User: The target is a xylose isomerase-like TIM barrel domain-containing protein from Aspergillus. Where does this 65-residue minibinder sit on it?

Target: MLPASCSPPISTDDGFIEESHRAGGPNLCGFPSVFCGTISVEECPMEDIWTIATKWDIKIITFYMGNFKPRFELSKEPTPTLRLRAPNKSKTHWLEAAREIYQRLCEDGLHIAVEILDESYDFLSNI

Starting binder: QTEITILLSGKSIRVRRFAPASNGSDTGPFAFEFDFRPFLDEGESDEARREALREFMRLMRELSR

Folding the sequences together gives this model.
Amino acid sequence: MLPASCSPPISTDDGFIEESHRAGGPNLCGFPSVFCGTISVEECPMEDIWTIATKWDIKIITFYMGNFKPRFELSKEPTPTLRLRAPNKSKTHWLEAAREIYQRLCEDGLHIAVEILDESYDFLSNI
Amino acid sequence: QTEITILLSGKSIRVRRFAPASNGSDTGPFAFEFDFRPFLDEGESDEARREALREFMRLMRELSR
């Protein structure tokens, strides 16, 4: 039996994964990953996304959207991703929340991956 | 590089343009990073947080021009 805090990555047929520090999909780029540019999105249903996160008891600390690449593999195919940072202690439902958030984005025609990430990864400290 | 403090419902929110923001896009509120913890740690209702999110998105859209 695996300890809950040390579980190996879990992958599913829909390309969503759960790792000790993040959950999301579909087809998230490898971690650690870096933000490498914004993407042009005029409207995003952030209120509905916020509602979904609240339903799953996920307190979003920050969010941003853009192109992501693995830190040590700067391929030419970035992954458009909405990254949400939240307290890891709420992680029990991150995979379900990420799926629901992605479905909500797709309803608006936004095929953008969703990544819920441990709050300890703090981009604000990089100023 | 821009870092500003804005007031949303009496709470100070730090906002900065995401580095490397110069990748050729200034569209929309997603070029900015912010910290919503003041709304999480004070027992704010979910409705208050959603209203703050709306105002934040509106302001960032204006600032991204």

Advisor: It lies along the target's strand from Ile61 to Tyr64 and against the helix carrying Met46, Glu47 and Trp50. All the structures and outcomes here are computed predictions about the interface, not measurements. Each round alters the best design so far, called the parent.

User: What does E33Y+R54H do?

Advisor: Binder Glu33 rests on target Leu124, near the like-charged Asp122, while binder Arg54 forms a salt bridge with target Glu47. The pair is predicted to be harmful. The binder can no longer be placed reliably. Losing the salt bridge may matter, since histidine is shorter and mostly uncharged.

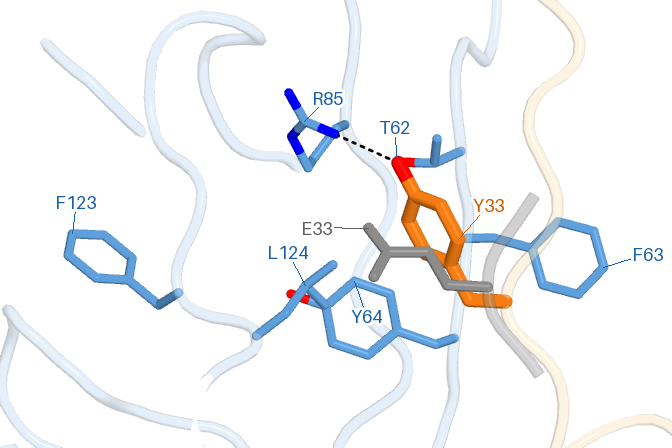
E33Y is shown near target Tyr64, Arg85 and Leu124, with the old side chain gray, the new one orange and target residues blue. Here and below, any dashes link polar atoms that lie close in one sampled model; only those that persist from model to model count as bonds in the text.

User: And F30N+D46L?

Advisor: Binder Phe30 sits against target Cys44, Met46, Phe63 and Met65, and binder Asp46 grazes target Trp50 and Thr54. This round is predicted to be harmful, leaving no dependable pose. A small polar asparagine probably suits that greasy patch poorly, though either change could be responsible.

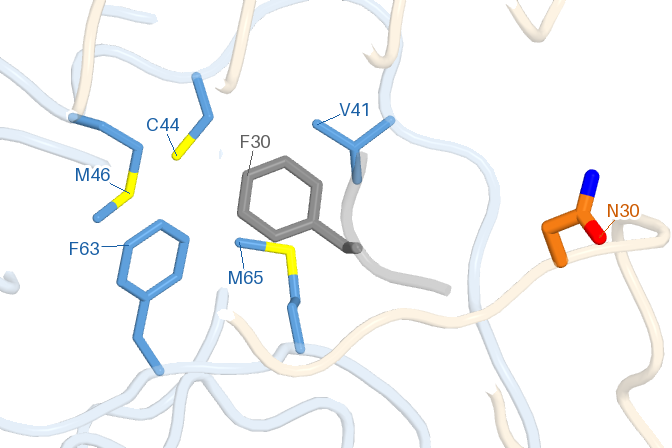
F30N is overlaid on the parent's pose beside target Met46, Phe63 and Met65.

User: What about P20I+F34V+D35L?

Advisor: Binder Pro20 has no stable contact, Phe34 meets target Phe63 and makes a backbone hydrogen bond with Thr62, and binder Asp35 brushes target Ile61. Together the changes are predicted to be harmful. The binder's placement becomes uncertain, so contacts cannot identify the cause.

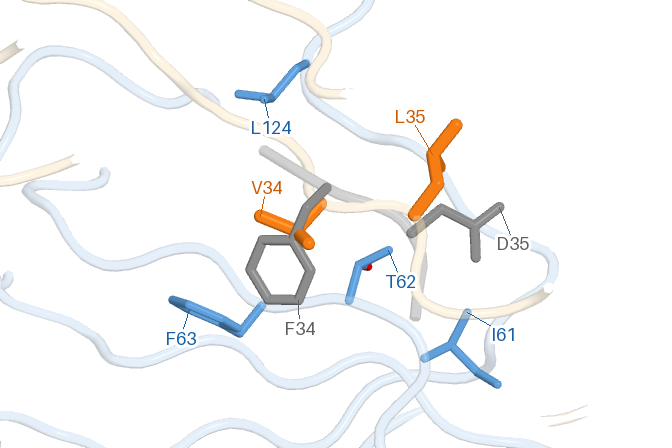
F34V and D35L appear with target Ile61, Thr62 and Phe63.

User: How does F32W+E33K fare?

Advisor: Binder Phe32 skims target Phe63 and Tyr64, and binder Glu33 lies by target Leu124 and Asp122. The combination is predicted to be harmless, essentially neutral, so the parent stays. The tryptophan makes the same light contacts. The lysine pairs with target Asp122 but approaches the positive Arg85, perhaps trading one repulsion for another.

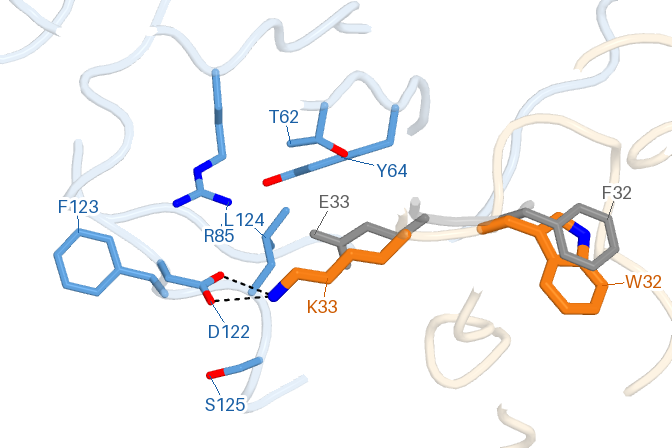
E33K and F32W are drawn with target Tyr64, Arg85 and Asp122.

User: What happens with R37Y?

Advisor: Binder Arg37 leans on target Ile61, close to the like-charged Arg85. Replacing it is predicted to be harmful. No reliable pose emerges, and the reason is unclear, since the change removes an apparent repulsion.

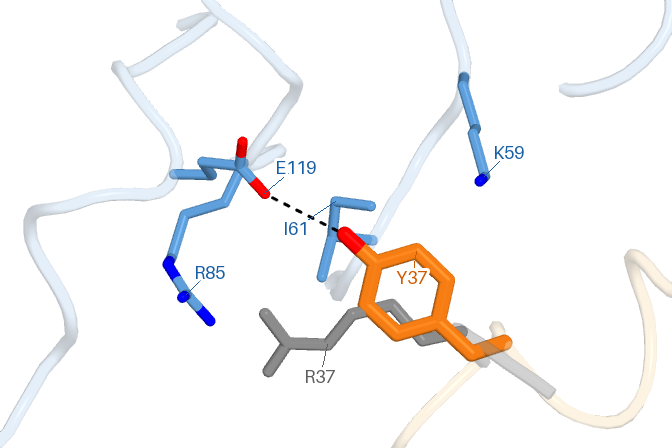
R37Y is shown with target Ile61, Arg85 and Glu119.

User: And F56Y?

Advisor: Phe56, on the binder's helix, only just reaches target Phe63. Tyrosine here is predicted to be helpful and is carried forward. It packs more fully against that ring. Binder Phe30 also gains a backbone hydrogen bond with target Met65, and binder Arg50 a salt bridge with target Glu47, suggesting a better-seated binder overall.

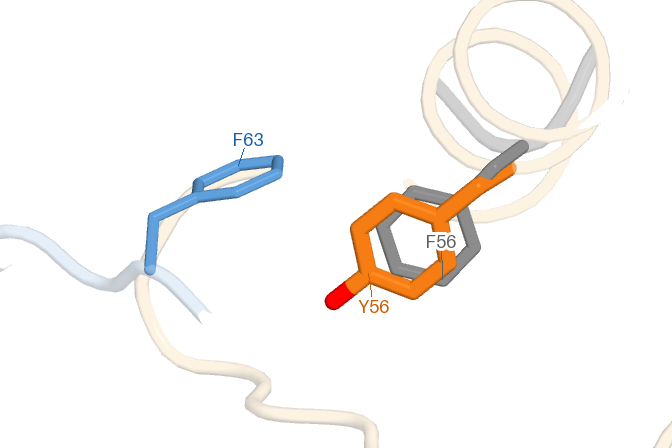
F56Y appears beside target Phe63.

User: What does A21Y+R49G+R50K do?

Advisor: Binder Ala21 has no lasting contact, Arg49 grazes target Trp50, and binder Arg50 engages target Glu47 and Thr51. The trio is predicted to be helpful and becomes the parent.

The pose shifts. Binder Tyr21 lies against target Val34 and Leu74 and bonds backbone to backbone with Phe35, while binder Phe18 leaves target Phe35 and Tyr64. Binder Gly49 stays marginal, and Lys50 rests on target Trp50 while keeping the Thr51 hydrogen bond. The new loop anchor is a plausible reason, but no change is tested alone.

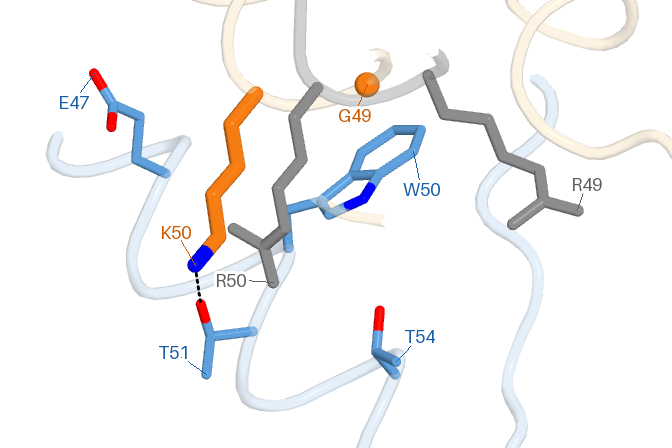
R50K and R49G are drawn with target Glu47, Trp50 and Thr51.

User: How about D46E+M57K?

Advisor: In this parent, binder Asp46 hydrogen-bonds to target Trp50 and Thr54, and binder Met57 touches target Cys44. These changes are predicted to be helpful, and both are kept.

Binder Glu46 hydrogen-bonds to target Thr51 and lies against Thr54. Binder Lys57 runs along target Val41, Glu42 and Met46, bonding to the backbone of Glu42 and Cys44. Lysine may fit because it combines a greasy stem with a hydrogen-bonding tip that methionine lacks. Binder Arg61 also gains a salt bridge with target Glu42.

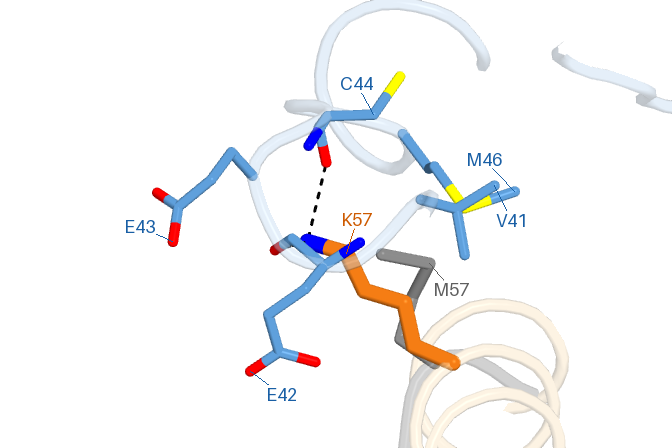
M57K is shown among target Val41, Glu42, Cys44 and Met46.

User: What does S45R do?

Advisor: Ser45, in a binder loop, has no regular partner on the target. The change is predicted to be very harmful. Arginine only brushes target Trp50, Lys59 and Ile60, while binder Leu40 loses target Trp50 and Lys59, and binder Arg37 loses its salt bridge to target Glu119. The added bulk may unsettle existing contacts.

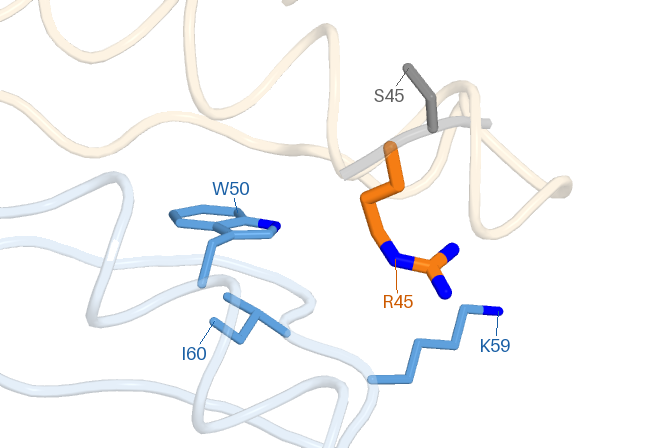
S45R appears near target Trp50, Lys59 and Ile60, with the old binder overlaid on the new pose.

User: And F18I+Y21F?

Advisor: Binder Phe18 now contacts target Phe35, Phe123 and Leu124, and binder Tyr21 holds target Val34, Leu74 and the Phe35 backbone. The pair is predicted to be helpful and is adopted.

Binder Ile18 keeps only target Phe35. Binder Phe21 retains the tyrosine's contacts and adds target Arg71 and Ile127, perhaps settling in better without the hydroxyl. Binder Pro29 also meets target Gly37 and Thr38, forming a backbone hydrogen bond with the latter.

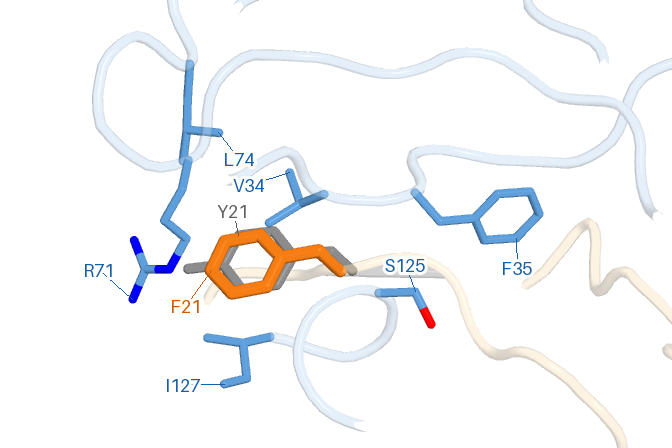
Y21F is drawn with target Val34, Arg71, Leu74 and Ile127.

User: What about F21Y+S45R+R58E?

Advisor: Binder Phe21 sits among target Val34, Arg71, Leu74 and Ile127, while binder Ser45 and Arg58 have no steady partners. This round is predicted to be strongly harmful. The tyrosine gives up target Arg71 and Ile127, the arginine skims target Trp50 and Ile60, and the glutamate stays free. S45R is a suspect, given its earlier effect alone.

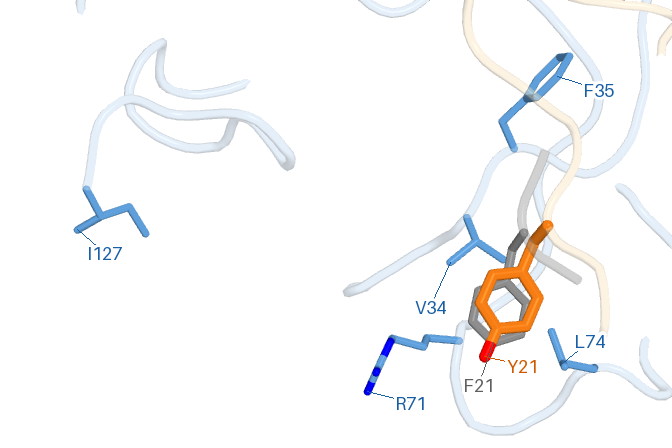
F21Y is shown with target Val34, Arg71, Leu74 and Ile127.

User: And S45R by itself on this parent?

Advisor: Binder Ser45 still makes no stable contact, and arginine is again predicted to be very harmful. It lies against target Trp50, but binder Pro20 and Pro29 leave target Gly37, and the backbone bond to target Thr38 disappears. A local gain seems to cost the fit elsewhere.

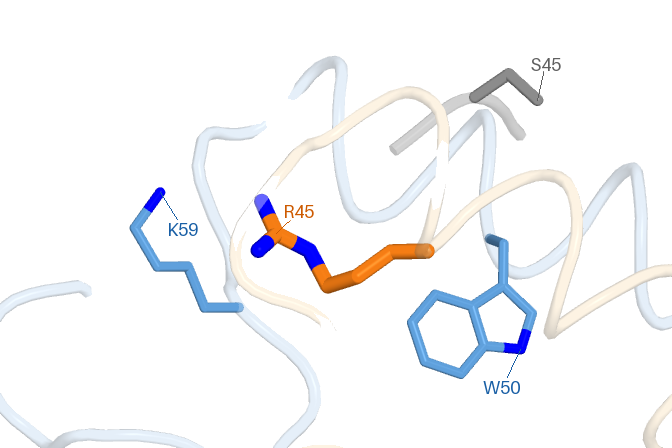
S45R appears beside target Trp50 and Lys59, with the old binder superimposed on the new pose.

User: How does L40E+S64A fare?

Advisor: Binder Leu40 nestles among target Trp50, Lys59 and Ile61, and binder Ser64 hydrogen-bonds to target Glu42. The changes are predicted to be severely harmful. Glutamate keeps only target Lys59, adding a backbone hydrogen bond, and alanine loses the serine's bond. Putting a charge into a largely hydrophobic patch probably contributes.

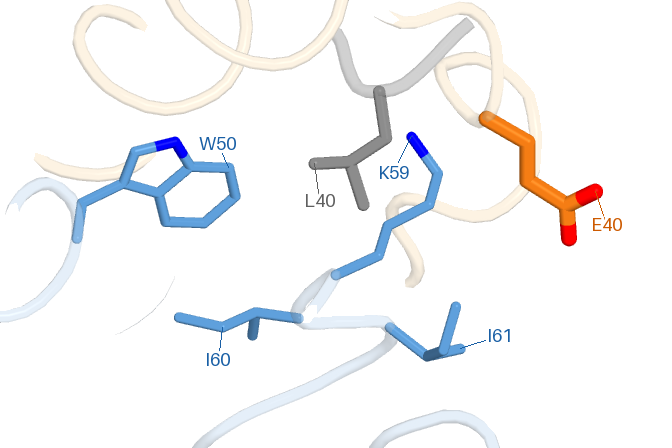
L40E is drawn with target Trp50, Lys59 and Ile61.

User: What happens with F34L+S45R?

Advisor: Binder Phe34 now only grazes target Ile61 and Thr62, and binder Ser45 is unengaged. This pairing is predicted to be very harmful. The leucine makes faint contacts. The arginine gains a backbone hydrogen bond with target Trp50 and a salt bridge with Asp57, but nears the positive Lys59. The binder's prolines again leave target Gly37, which may outweigh those gains.

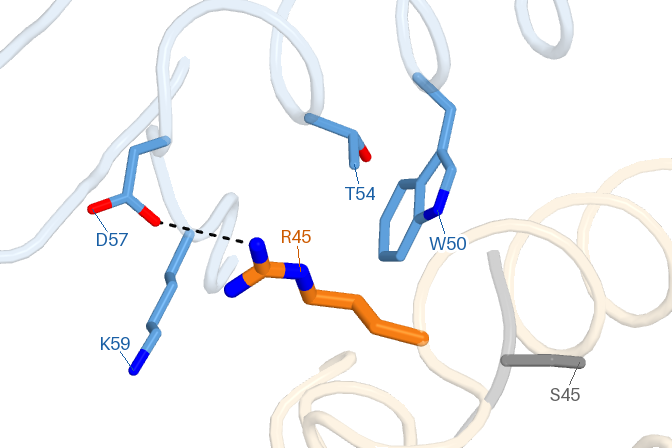
S45R is shown with target Trp50, Asp57 and Lys59.

User: And R14I+F34L?

Advisor: Binder Arg14 has no consistent contact, and Phe34 lightly meets target Ile61 and Thr62. The round is predicted to be strongly harmful. The isoleucine stays off the target, the leucine also brushes target Phe63, and binder Ser64 loses its bond to target Glu42. These contacts do not explain so large an effect; the binder's own fold might suffer.

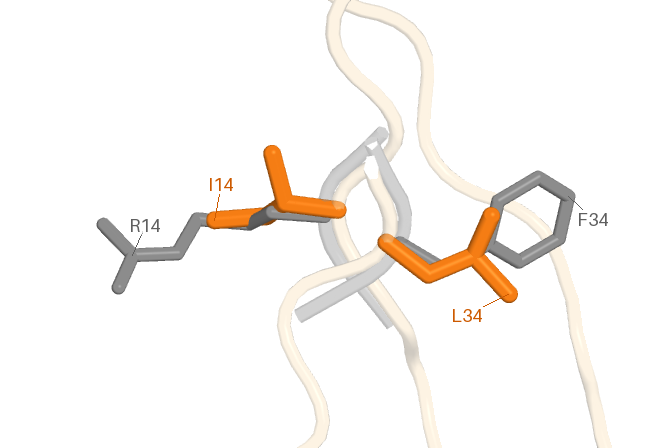
F34L and R14I are shown with no target residue close enough to draw.

User: What does A31L+F34L do?

Advisor: Binder Ala31 sits against target Phe35 and Tyr64, while binder Phe34 skims target Ile61 and Thr62. The two leucines are predicted to be harmful. Binder Leu31 adds target Leu124 and binder Leu34 remains peripheral, but binder Ile18 leaves target Phe35, and both prolines leave target Gly37. Crowding is a possible cause.

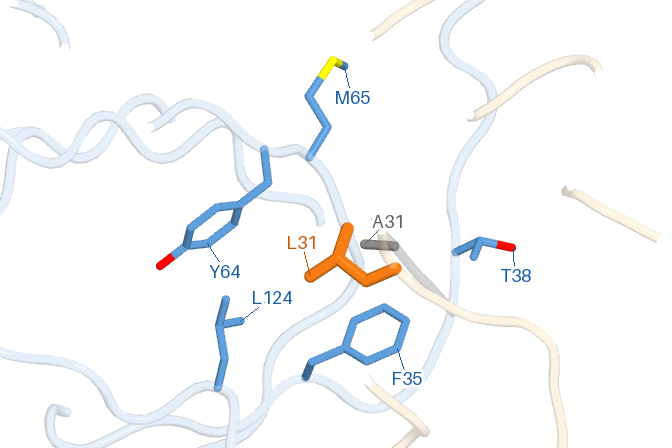
A31L appears with target Phe35, Tyr64 and Leu124.

User: And A31L alone?

Advisor: Binder Ala31 presents just a methyl group to target Phe35 and Tyr64. Enlarging it is predicted to be harmful. Leucine keeps both partners, yet the proline contacts with target Gly37 and the backbone bond to Thr38 are lost. A small residue probably lets the binder lie closer here.

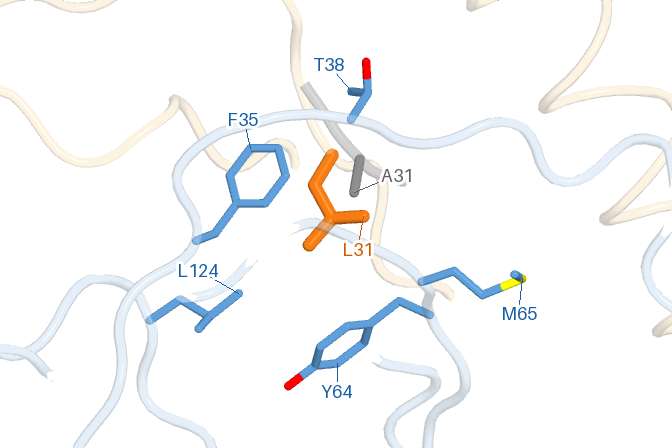
A31L is drawn with target Phe35, Thr38 and Tyr64.

User: What about A31L+S45R?

Advisor: Binder Ala31 touches target Phe35 and Tyr64, and binder Ser45 has no firm contact. Changing both is predicted to be very harmful. The pose shifts, with leucine keeping the alanine's partners. Arginine meets target Trp50 and the like-charged Lys59 and bonds to the Ile60 backbone. The prolines lose target Gly37 again, though that happens with such varied changes that it may be only a symptom.

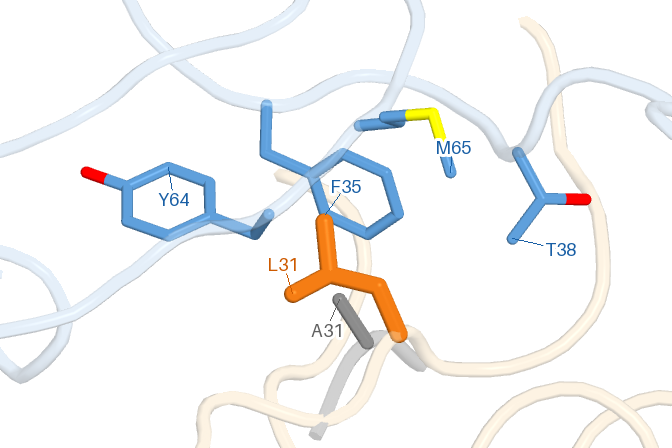
A31L is shown near target Phe35, Thr38, Tyr64 and Met65.

User: Which design is best overall?

Advisor: The parent produced by F18I+Y21F, which is predicted to be far better than the start and has a confidently modelled interface. In all, it carries F18I+A21F+D46E+R49G+R50K+F56Y+M57K.

Final binder: QTEITILLSGKSIRVRRIAPFSNGSDTGPFAFEFDFRPFLDEGESEEAGKEALREYKRLMRELSR

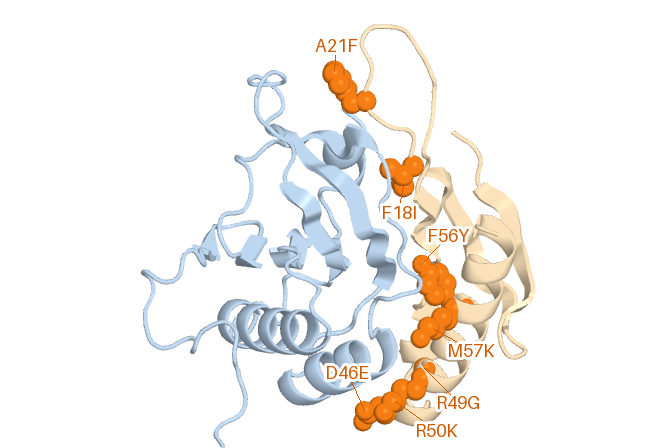
The whole final complex is shown with the target pale blue, the binder pale orange and the changed side chains as orange spheres.

User: So what does this target want from a binder?

Advisor: The predictions favor hydrophobic packing secured by backbone hydrogen bonds. An aromatic ring at binder position 21 fits by target Val34 and Leu74, while binder Ile18, Pro20, Pro29 and a small Ala31 cover target Phe35 to Thr38. Binder Phe36, Leu40 and Leu53 surround target Trp50, and binder Tyr56, the only gain isolated as a single change, meets target Phe63.

Around that core, they favor polar side chains: binder Glu46 and Lys50 at target Thr51, binder Arg54 at target Glu47, binder Arg37 at target Glu119, and binder Ser64 at target Glu42. Much of this evidence comes from combined changes, and binder Lys57's contacts do not persist in the final model.

They disfavor arginine at binder position 45 and leucine at 31 and, less certainly, a charge at 40 or a smaller aliphatic residue replacing Phe34. In these models, extra contacts tend not to pay when the binder's loops lose their hold on the target.